The target is a META domain-containing protein from Methylotenera.

Target sequence: MLTPKTTYLAMLPFLILCACAKPNTAAPVAMQNTLSLTQLTNKTWQVEDINQRGIIDNAHVTLMFGDDNRISGKSGCNNYSGSYTLTGNKLAVIPPMISTRMMCPPALMQLENEYIAILSTAEKVELSAMGALIMTSQNGKTITFMTNDAVKAEVEK

Starting minibinder sequence: DDNDDFIIIIYYGIDGIVIIKGKTLEEVLEKFKELQKFYEPTSPPFIFEKDGKYYLVYRFKIKENQ

In silico complex, binder last:
Amino acid sequence: MLTPKTTYLAMLPFLILCACAKPNTAAPVAMQNTLSLTQLTNKTWQVEDINQRGIIDNAHVTLMFGDDNRISGKSGCNNYSGSYTLTGNKLAVIPPMISTRMMCPPALMQLENEYIAILSTAEKVELSAMGALIMTSQNGKTITFMTNDAVKAEVEK
Amino acid sequence: DDNDDFIIIIYYGIDGIVIIKGKTLEEVLEKFKELQKFYEPTSPPFIFEKDGKYYLVYRFKIKENQ
Repeated sequence: MLTPKTTYLAMLPFLILCACAKPNTAAPVAMQNTLSLTQLTNKTWQVEDINQRGIIDNAHVTLMFGDDNRISGKSGCNNYSGSYTLTGNKLAVIPPMISTRMMCPPALMQLENEYIAILSTAEKVELSAMGALIMTSQNGKTITFMTNDAVKAEVEK
Repeated sequence: DDNDDFIIIIYYGIDGIVIIKGKTLEEVLEKFKELQKFYEPTSPPFIFEKDGKYYLVYRFKIKENQ
């Protein structure tokens, strides 16, 4: 029973059976209950989508996870910082979050409010097979992030 | 200490505190008016002067989408 090679090997055919040639052929590894902090840290996560509506052009909304329980980034035209905890895939942003505010175009200020409202009420995060970070708030709203490296590589082509 | 005006937002979830610092009372009141479009006041503003600068502080709730 605790011989993972025997039981685990028996489960491998089941994994393959489940994942035949689909875009989500990633094994049941995507079913793990935990995200490692190292998967999130040392990266700049750029917002690509809020609640399946995209974001306005030239907006730079970012999130960085520190290994010191700090988050930071740009929320539009301003910087923000706060604290977080991650337990498995359960993300909590711990009050307070602090932002400096410069007056900027109304569309960017509106984007910032939408982003902060979702981030402040975050409930969980997941990594997709394509490397996107998907954050879900308590009321089911989402933010999709990509890493700077992935964005940079796409531009450099 | 010149040109160190600011607006600071402290978020406790979707609620929080707005702090405005400016050179004149008129300036902080103007910013309060503009920010109400995005940060719905849930308390009267508290205004005070310190070291020749004006401060306006109020509690807010993030306005819903739209």

Every structure and binding outcome here is predicted by computation rather than measured.

## Round 1: positions 7, 34, 39 and 62

Problem: Binder I7 and Y39 lie against target R101 and hydrogen-bond to it, I7 through its backbone. Binder E34 grazes target M103, and I62 rests on target N113 and A117. Would I7Y, E34D, Y39A and I62T together help or hurt the interaction?

Solution: Hurt, badly, in the prediction. No reliable bound arrangement emerges, so no single swap can be blamed. The starting design remains the template, the best so far.

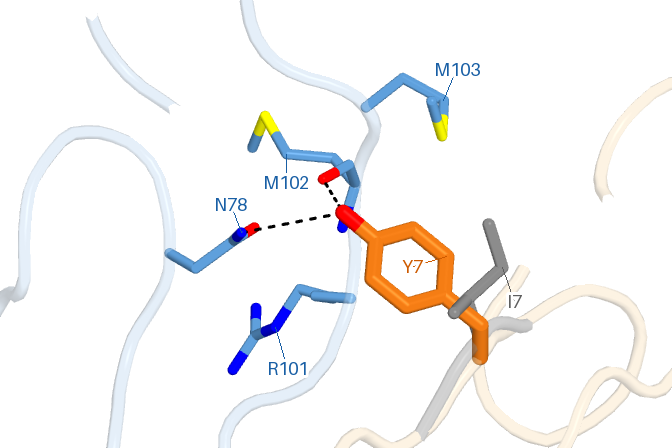
I7Y near target R101 and M103, with the old side chain gray, the new one orange and target residues blue. The close-ups each come from a single predicted structure, whose polar contacts are dashed; the discussion ignores those that don't recur across predictions.

## Round 2: positions 8, 11, 34 and 39

Problem: Binder I8 brushes target I98 and S99, while Y11 pairs backbones with target M97 and touches M97 and I116. Binder E34 and Y39 meet target M103 and R101, respectively. Does binding survive I8P, Y11L, E34F and Y39N intact?

Solution: No, predicted binding weakens sharply, and the binder cannot be placed with confidence. Proline often disrupts strands, though its role is not isolated here.

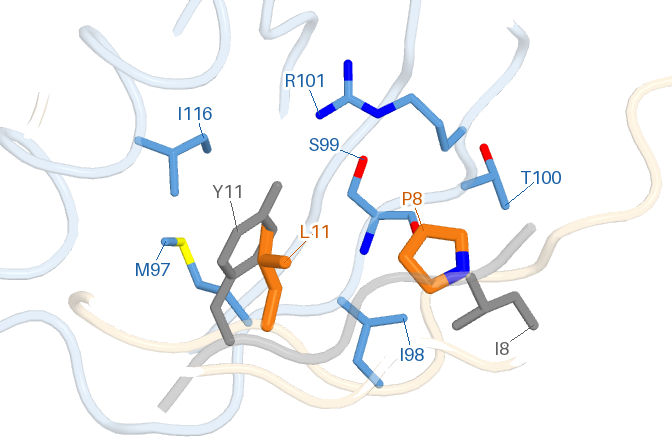
Y11L and I8P, overlaid on the template's pose, near target M97, I98, S99 and I116.

## Round 3: positions 11, 12, 39 and 65

Problem: Binder Y11 contacts target M97 and I116, Y12 target P95 and P96, and Y39 target R101. Binder N65 skims target R53 and E114. What consequence do Y11E, Y12L, Y39E and N65L have for binding?

Solution: Modelled binding becomes much weaker. Without a trustworthy complex, contacts cannot show which swaps matter.

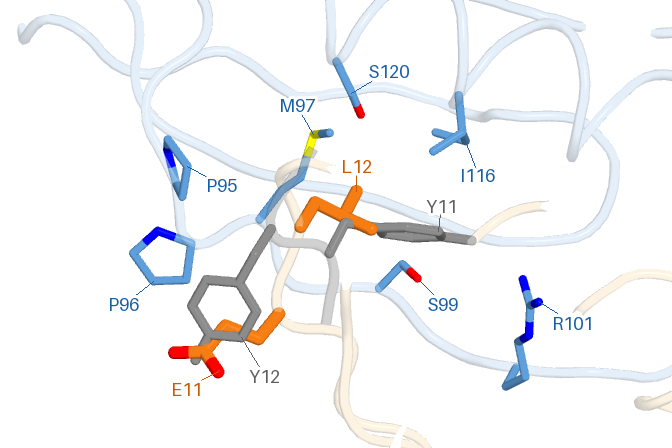
Y11E and Y12L near target P95, P96, M97 and I116.

## Round 4: position 62

Problem: I62, on the binder's fifth strand, leans on N113 and A117 in a target helix. Would I62M count as affinity-maturing?

Solution: No, predicted affinity stays about flat. Methionine keeps those contacts and reaches target I116, so either hydrophobic side chain seems adequate. The template keeps I62.

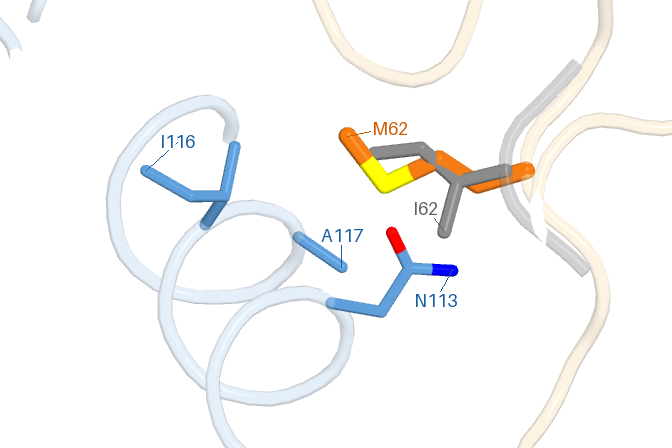
I62M beside target N113, I116 and A117.

## Round 5: position 39

Problem: Y39, on the binder's third strand, lies against target R101 and hydrogen-bonds to it. Would Y39E help or hurt?

Solution: Help, by a large predicted margin. E39 forms a salt bridge with target R101, whose positive charge probably favors a carboxylate over neutral tyrosine. The loss in round 3 therefore seems to involve the accompanying swaps. Y39E enters the template.

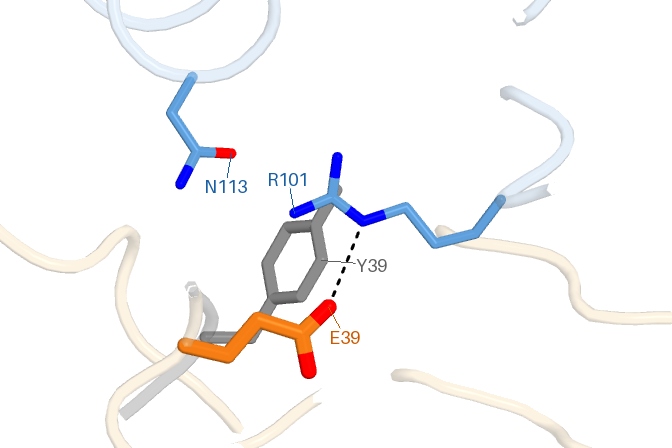
Y39E beside target R101 and N113.

## Round 6: positions 7, 8, 11 and 14

Problem: Along the binder's first strand, I7 meets target R101, I8 target T100, and Y11 target M97 and I116. In the following loop, I14 touches target A117. Does binding survive I7M, I8Y, Y11E and I14L intact?

Solution: No, it is computed to weaken greatly, with no dependable placement. One possible cause is a charge at position 11, facing nonpolar target residues.

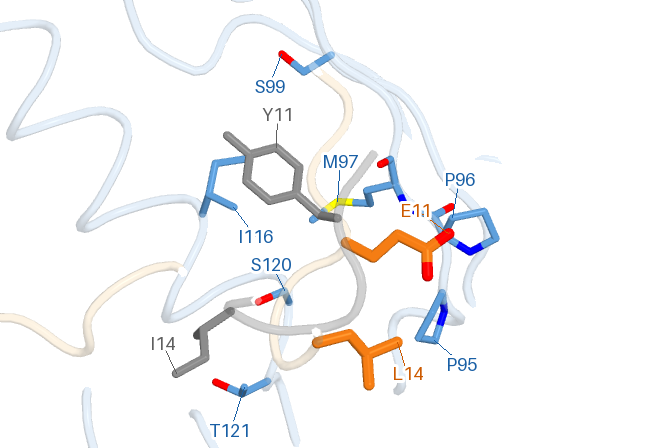
Y11E and I14L, overlaid on the template's pose, near target M97, I116 and S120.

## Round 7: position 10

Problem: Binder I10, in the first strand, only grazes target P96, M97 and I98. What does I10L do to binding?

Solution: Very little, as predicted. L10 settles against target I98, and binder Y11 and Y12 gain contacts, but binder L35 loses target R101 and F38 loses target Q110 and N113. These shifts may cancel. The template is unchanged.

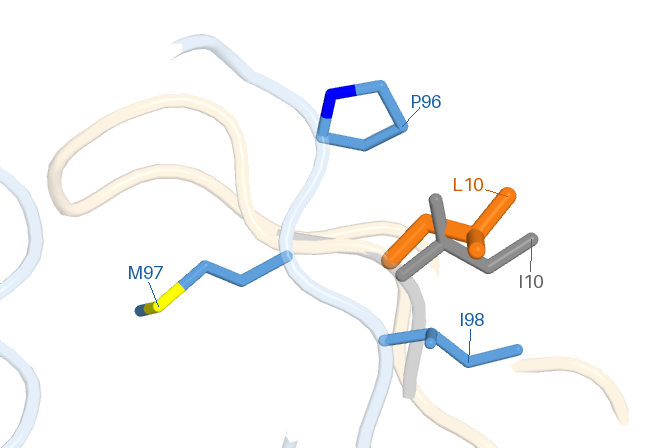
I10L beside target P96, M97 and I98.

## Round 8: positions 9, 10, 11 and 63

Problem: Binder I9 and Y11 pair backbones with target S99 and M97, respectively. Binder I10 skims target P96 through I98, and K63 brushes target N113. Would I9T, I10S, Y11L and K63L mature affinity?

Solution: No, they severely erode predicted affinity and leave the binding mode uncertain. Smaller or more polar side chains may undermine the pairing strand, but the effects cannot be separated.

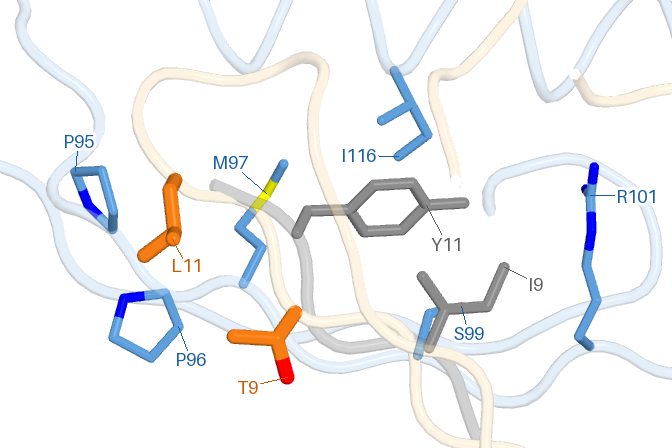
Y11L and I9T, overlaid on the template's pose, near target M97, S99, R101 and I116.

## Round 9: position 9

Problem: Binder I9 bonds to the backbone of target S99 and rests against target R101. Would I9R help or hurt?

Solution: Hurt, heavily, in the prediction. R9 keeps those contacts and adds a hydrogen bond to target N113, but brings positive charge close to target R101. Repulsion likely outweighs the new bond.

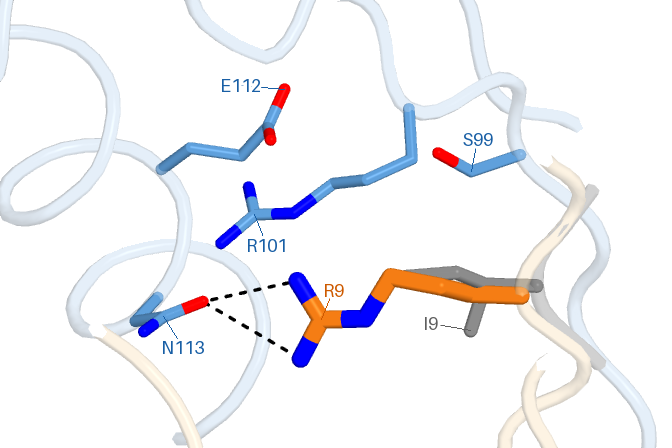
I9R near target S99, R101 and N113.

## Round 10: positions 10, 15, 37 and 60

Problem: Binder I10 lightly touches target P96 through I98, while binder D15, K37 and F60 make no consistent target contact. Does binding survive I10L, D15Y, K37E and F60M intact?

Solution: Yes, and it is predicted to improve. Binder L10 and I8 now rest on target I98, binder I9 and Y11 on target S99, and M60 grazes target R101. The paired strands may fit more snugly, though no individual swap earns the credit. All four join the template.

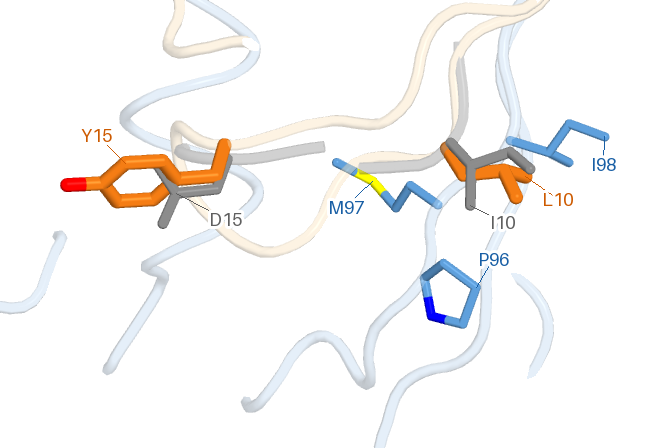
I10L and D15Y, with target P96, M97 and I98.

## Round 11: position 39

Problem: Binder E39 lies against target R101 in a salt bridge. What consequence does the reversal E39Y have for binding?

Solution: Computed binding becomes far weaker. Tyrosine still touches and hydrogen-bonds to target R101, but binder Y11 and L35 lose their contacts with that arginine. As in round 5, charge pairing appears to be worth more than a neutral hydrogen bond.

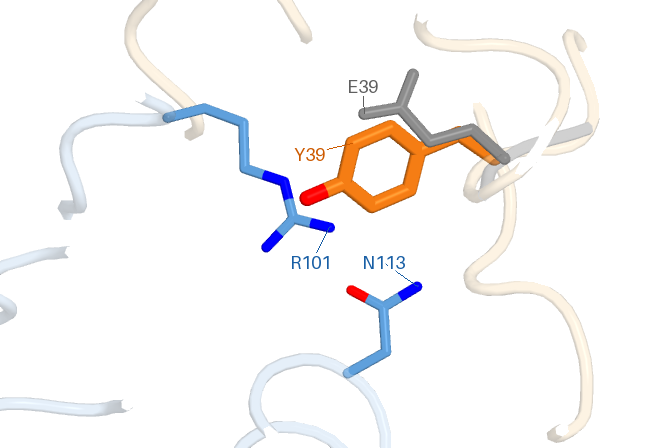
E39Y beside target R101 and N113.

## Round 12: position 7

Problem: Binder I7 pairs backbones with target R101 and nestles against it. Would I7Q be an affinity-maturing swap?

Solution: No, expected affinity falls steeply. Q7 keeps the same contacts, so these alone do not explain the drop. Binder I8, I9 and E39 lose some packing, although I62 gains some. Perhaps isoleucine, branched near the backbone, holds the strand in shape better than flexible, polar glutamine.

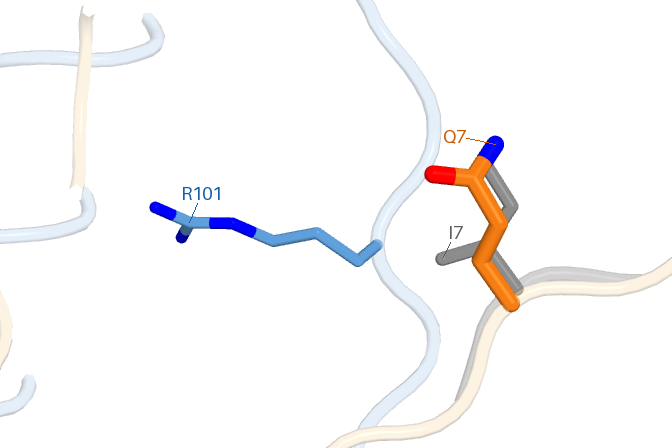
I7Q beside target R101.

## Round 13: positions 7, 10, 34 and 63

Problem: Binder I7, L10 and E34 contact target R101, I98 and M103, respectively, and binder K63 makes a backbone hydrogen bond to target N113. Would I7M, L10N, E34L and K63F help or hurt?

Solution: Hurt, with a large predicted loss and no convincing complex. Changing I7 may contribute, given round 12, but so may the other swaps.

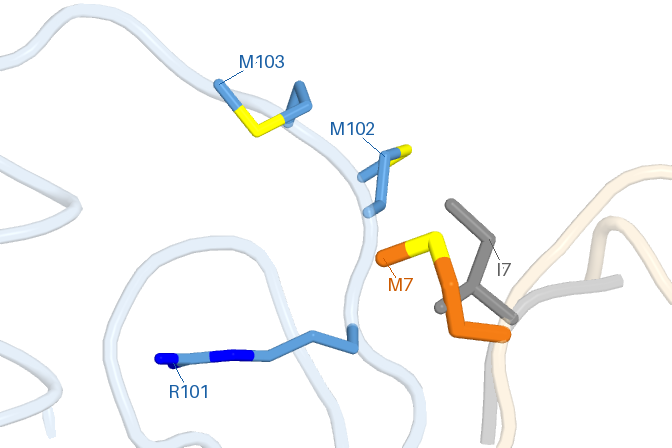
I7M, overlaid on the template's pose, near target R101, M102 and M103.

## Round 14: position 10

Problem: Binder L10 sits against target I98. Does binding survive L10I intact?

Solution: Yes, essentially intact in the prediction. Isoleucine touches target P96 instead, and binder I8 loses its packing with target I98 and T100. Either isomer seems acceptable, suggesting that round 10's gain depends on its other swaps. The template keeps L10.

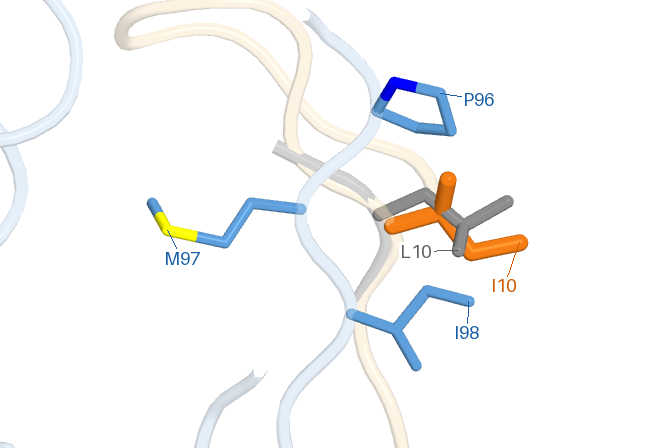
L10I beside target P96, M97 and I98.

## Round 15: position 11

Problem: Binder Y11 pairs backbones with target M97, lies against target M97, S99 and I116, and hydrogen-bonds to target R101. What does Y11V do to binding?

Solution: Predicted binding becomes much weaker. Valine keeps the contacts with target M97 and I116 but misses S99 and R101, and binder I8 and I14 also lose packing. Tyrosine's reach and hydroxyl probably both matter.

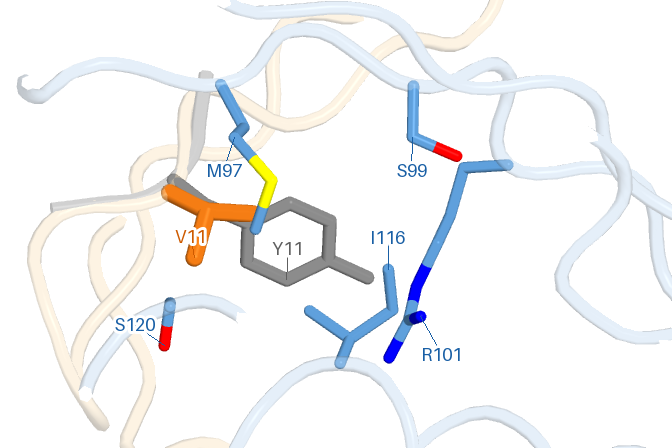
Y11V near target M97, S99, R101 and I116.

## Round 16: positions 7, 10, 11 and 35

Problem: Binder I7, L10 and Y11 line up along target R101, I98 and M97, while binder L35 touches target R101 and M103. Would I7V, L10Q, Y11H and L35E mature affinity?

Solution: No, modelled affinity erodes greatly, and no credible docking remains. Making several packing residues more polar is a plausible cause, though none is tested alone here.

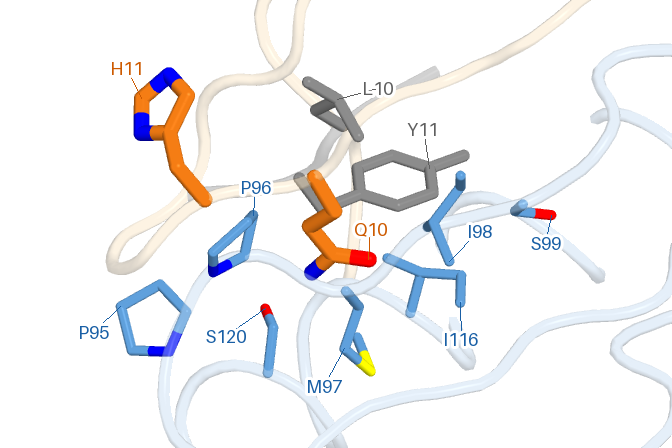
Y11H and L10Q, overlaid on the template's pose, near target M97, I98 and I116.

## Round 17: position 34

Problem: E34, in the binder's helix, rests on target M103. Would E34K help or hurt?

Solution: Neither, really, as computed. Lysine only brushes target M103, and binder E39 loses packing against target R101 while retaining the salt bridge. Beside an uncharged methionine, the sign of the charge seems unimportant. The template keeps E34.

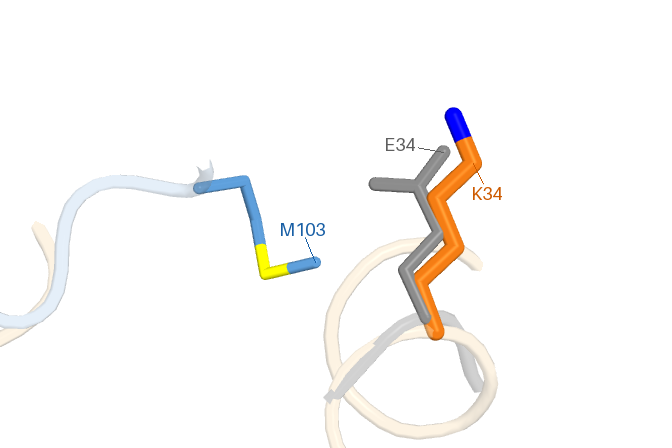
E34K beside target M103.

## Round 18: positions 6, 32, 38 and 39

Problem: Binder F6 and F32 have no lasting target contact. Binder F38 covers target M103, P106 and M109, and E39 pairs with target R101. Does binding survive F6G, F32Y, F38Y and E39Y intact?

Solution: No, predicted binding weakens drastically. Y38 loses target P106, and Y39 trades the salt bridge for a hydrogen bond. E39Y alone is very costly in round 11 and could suffice here, leaving the other swaps unresolved.

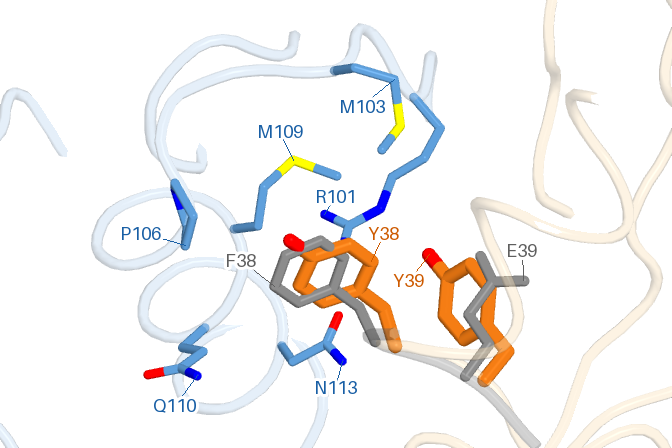
F38Y and E39Y near target R101, M103, P106 and M109.

## Round 19: position 35

Problem: L35, in the binder's helix, fits against target R101 and M103. What consequence does L35I have for binding?

Solution: Binding is predicted to become weaker. Isoleucine loses target R101 and only skims M103. Binder Y11 also loses its hydrogen bond to that arginine, and E39 its packing. Leucine's shape may help position the arginine for its other partners.

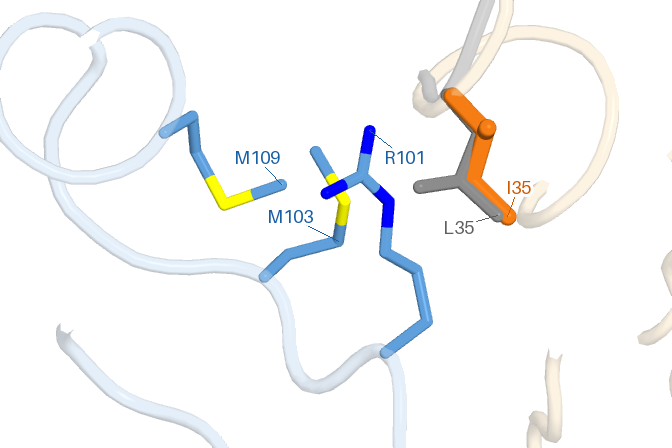
L35I near target R101, M103 and M109.

## What the predictions favor

The overall best is the template from round 10, carrying I10L, D15Y, K37E, Y39E and F60M. It is predicted to bind far better than the start, with a confidently modelled interface.

Final sequence: DDNDDFIIILYYGIYGIVIIKGKTLEEVLEKFKELQEFEEPTSPPFIFEKDGKYYLVYRMKIKENQ

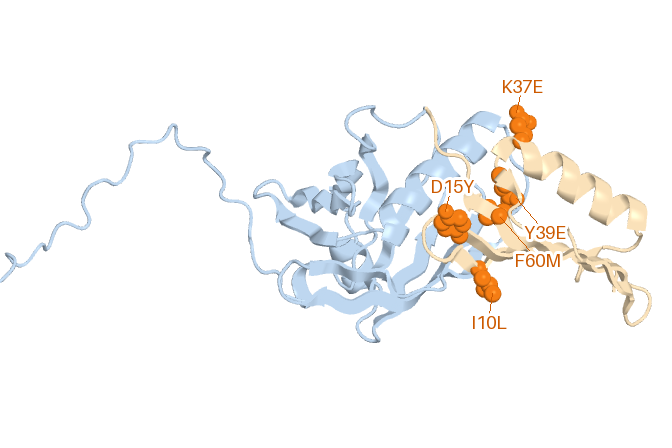
The final complex, with the target pale blue, the binder pale orange and side chains that differ from the start as orange spheres.

The predictions favor a binder strand whose positions 7, 9 and 11 pair backbones with target R101, S99 and M97. Target R101 is the hub, best served by glutamate at binder position 39, hydrophobic packing from I7, I9 and L35, and a hydrogen bond from Y11. Binder Y12, I14 and F38 cover nearby nonpolar patches, although none is tested alone. There is latitude for leucine or isoleucine at binder position 10, glutamate or lysine at 34, and isoleucine or methionine at 62.

The predictions disfavor placing positive charge beside target R101 or giving up its salt bridge. They also argue against glutamine at binder position 7, a short side chain like valine at 11, and even the modest change from leucine to isoleucine at 35.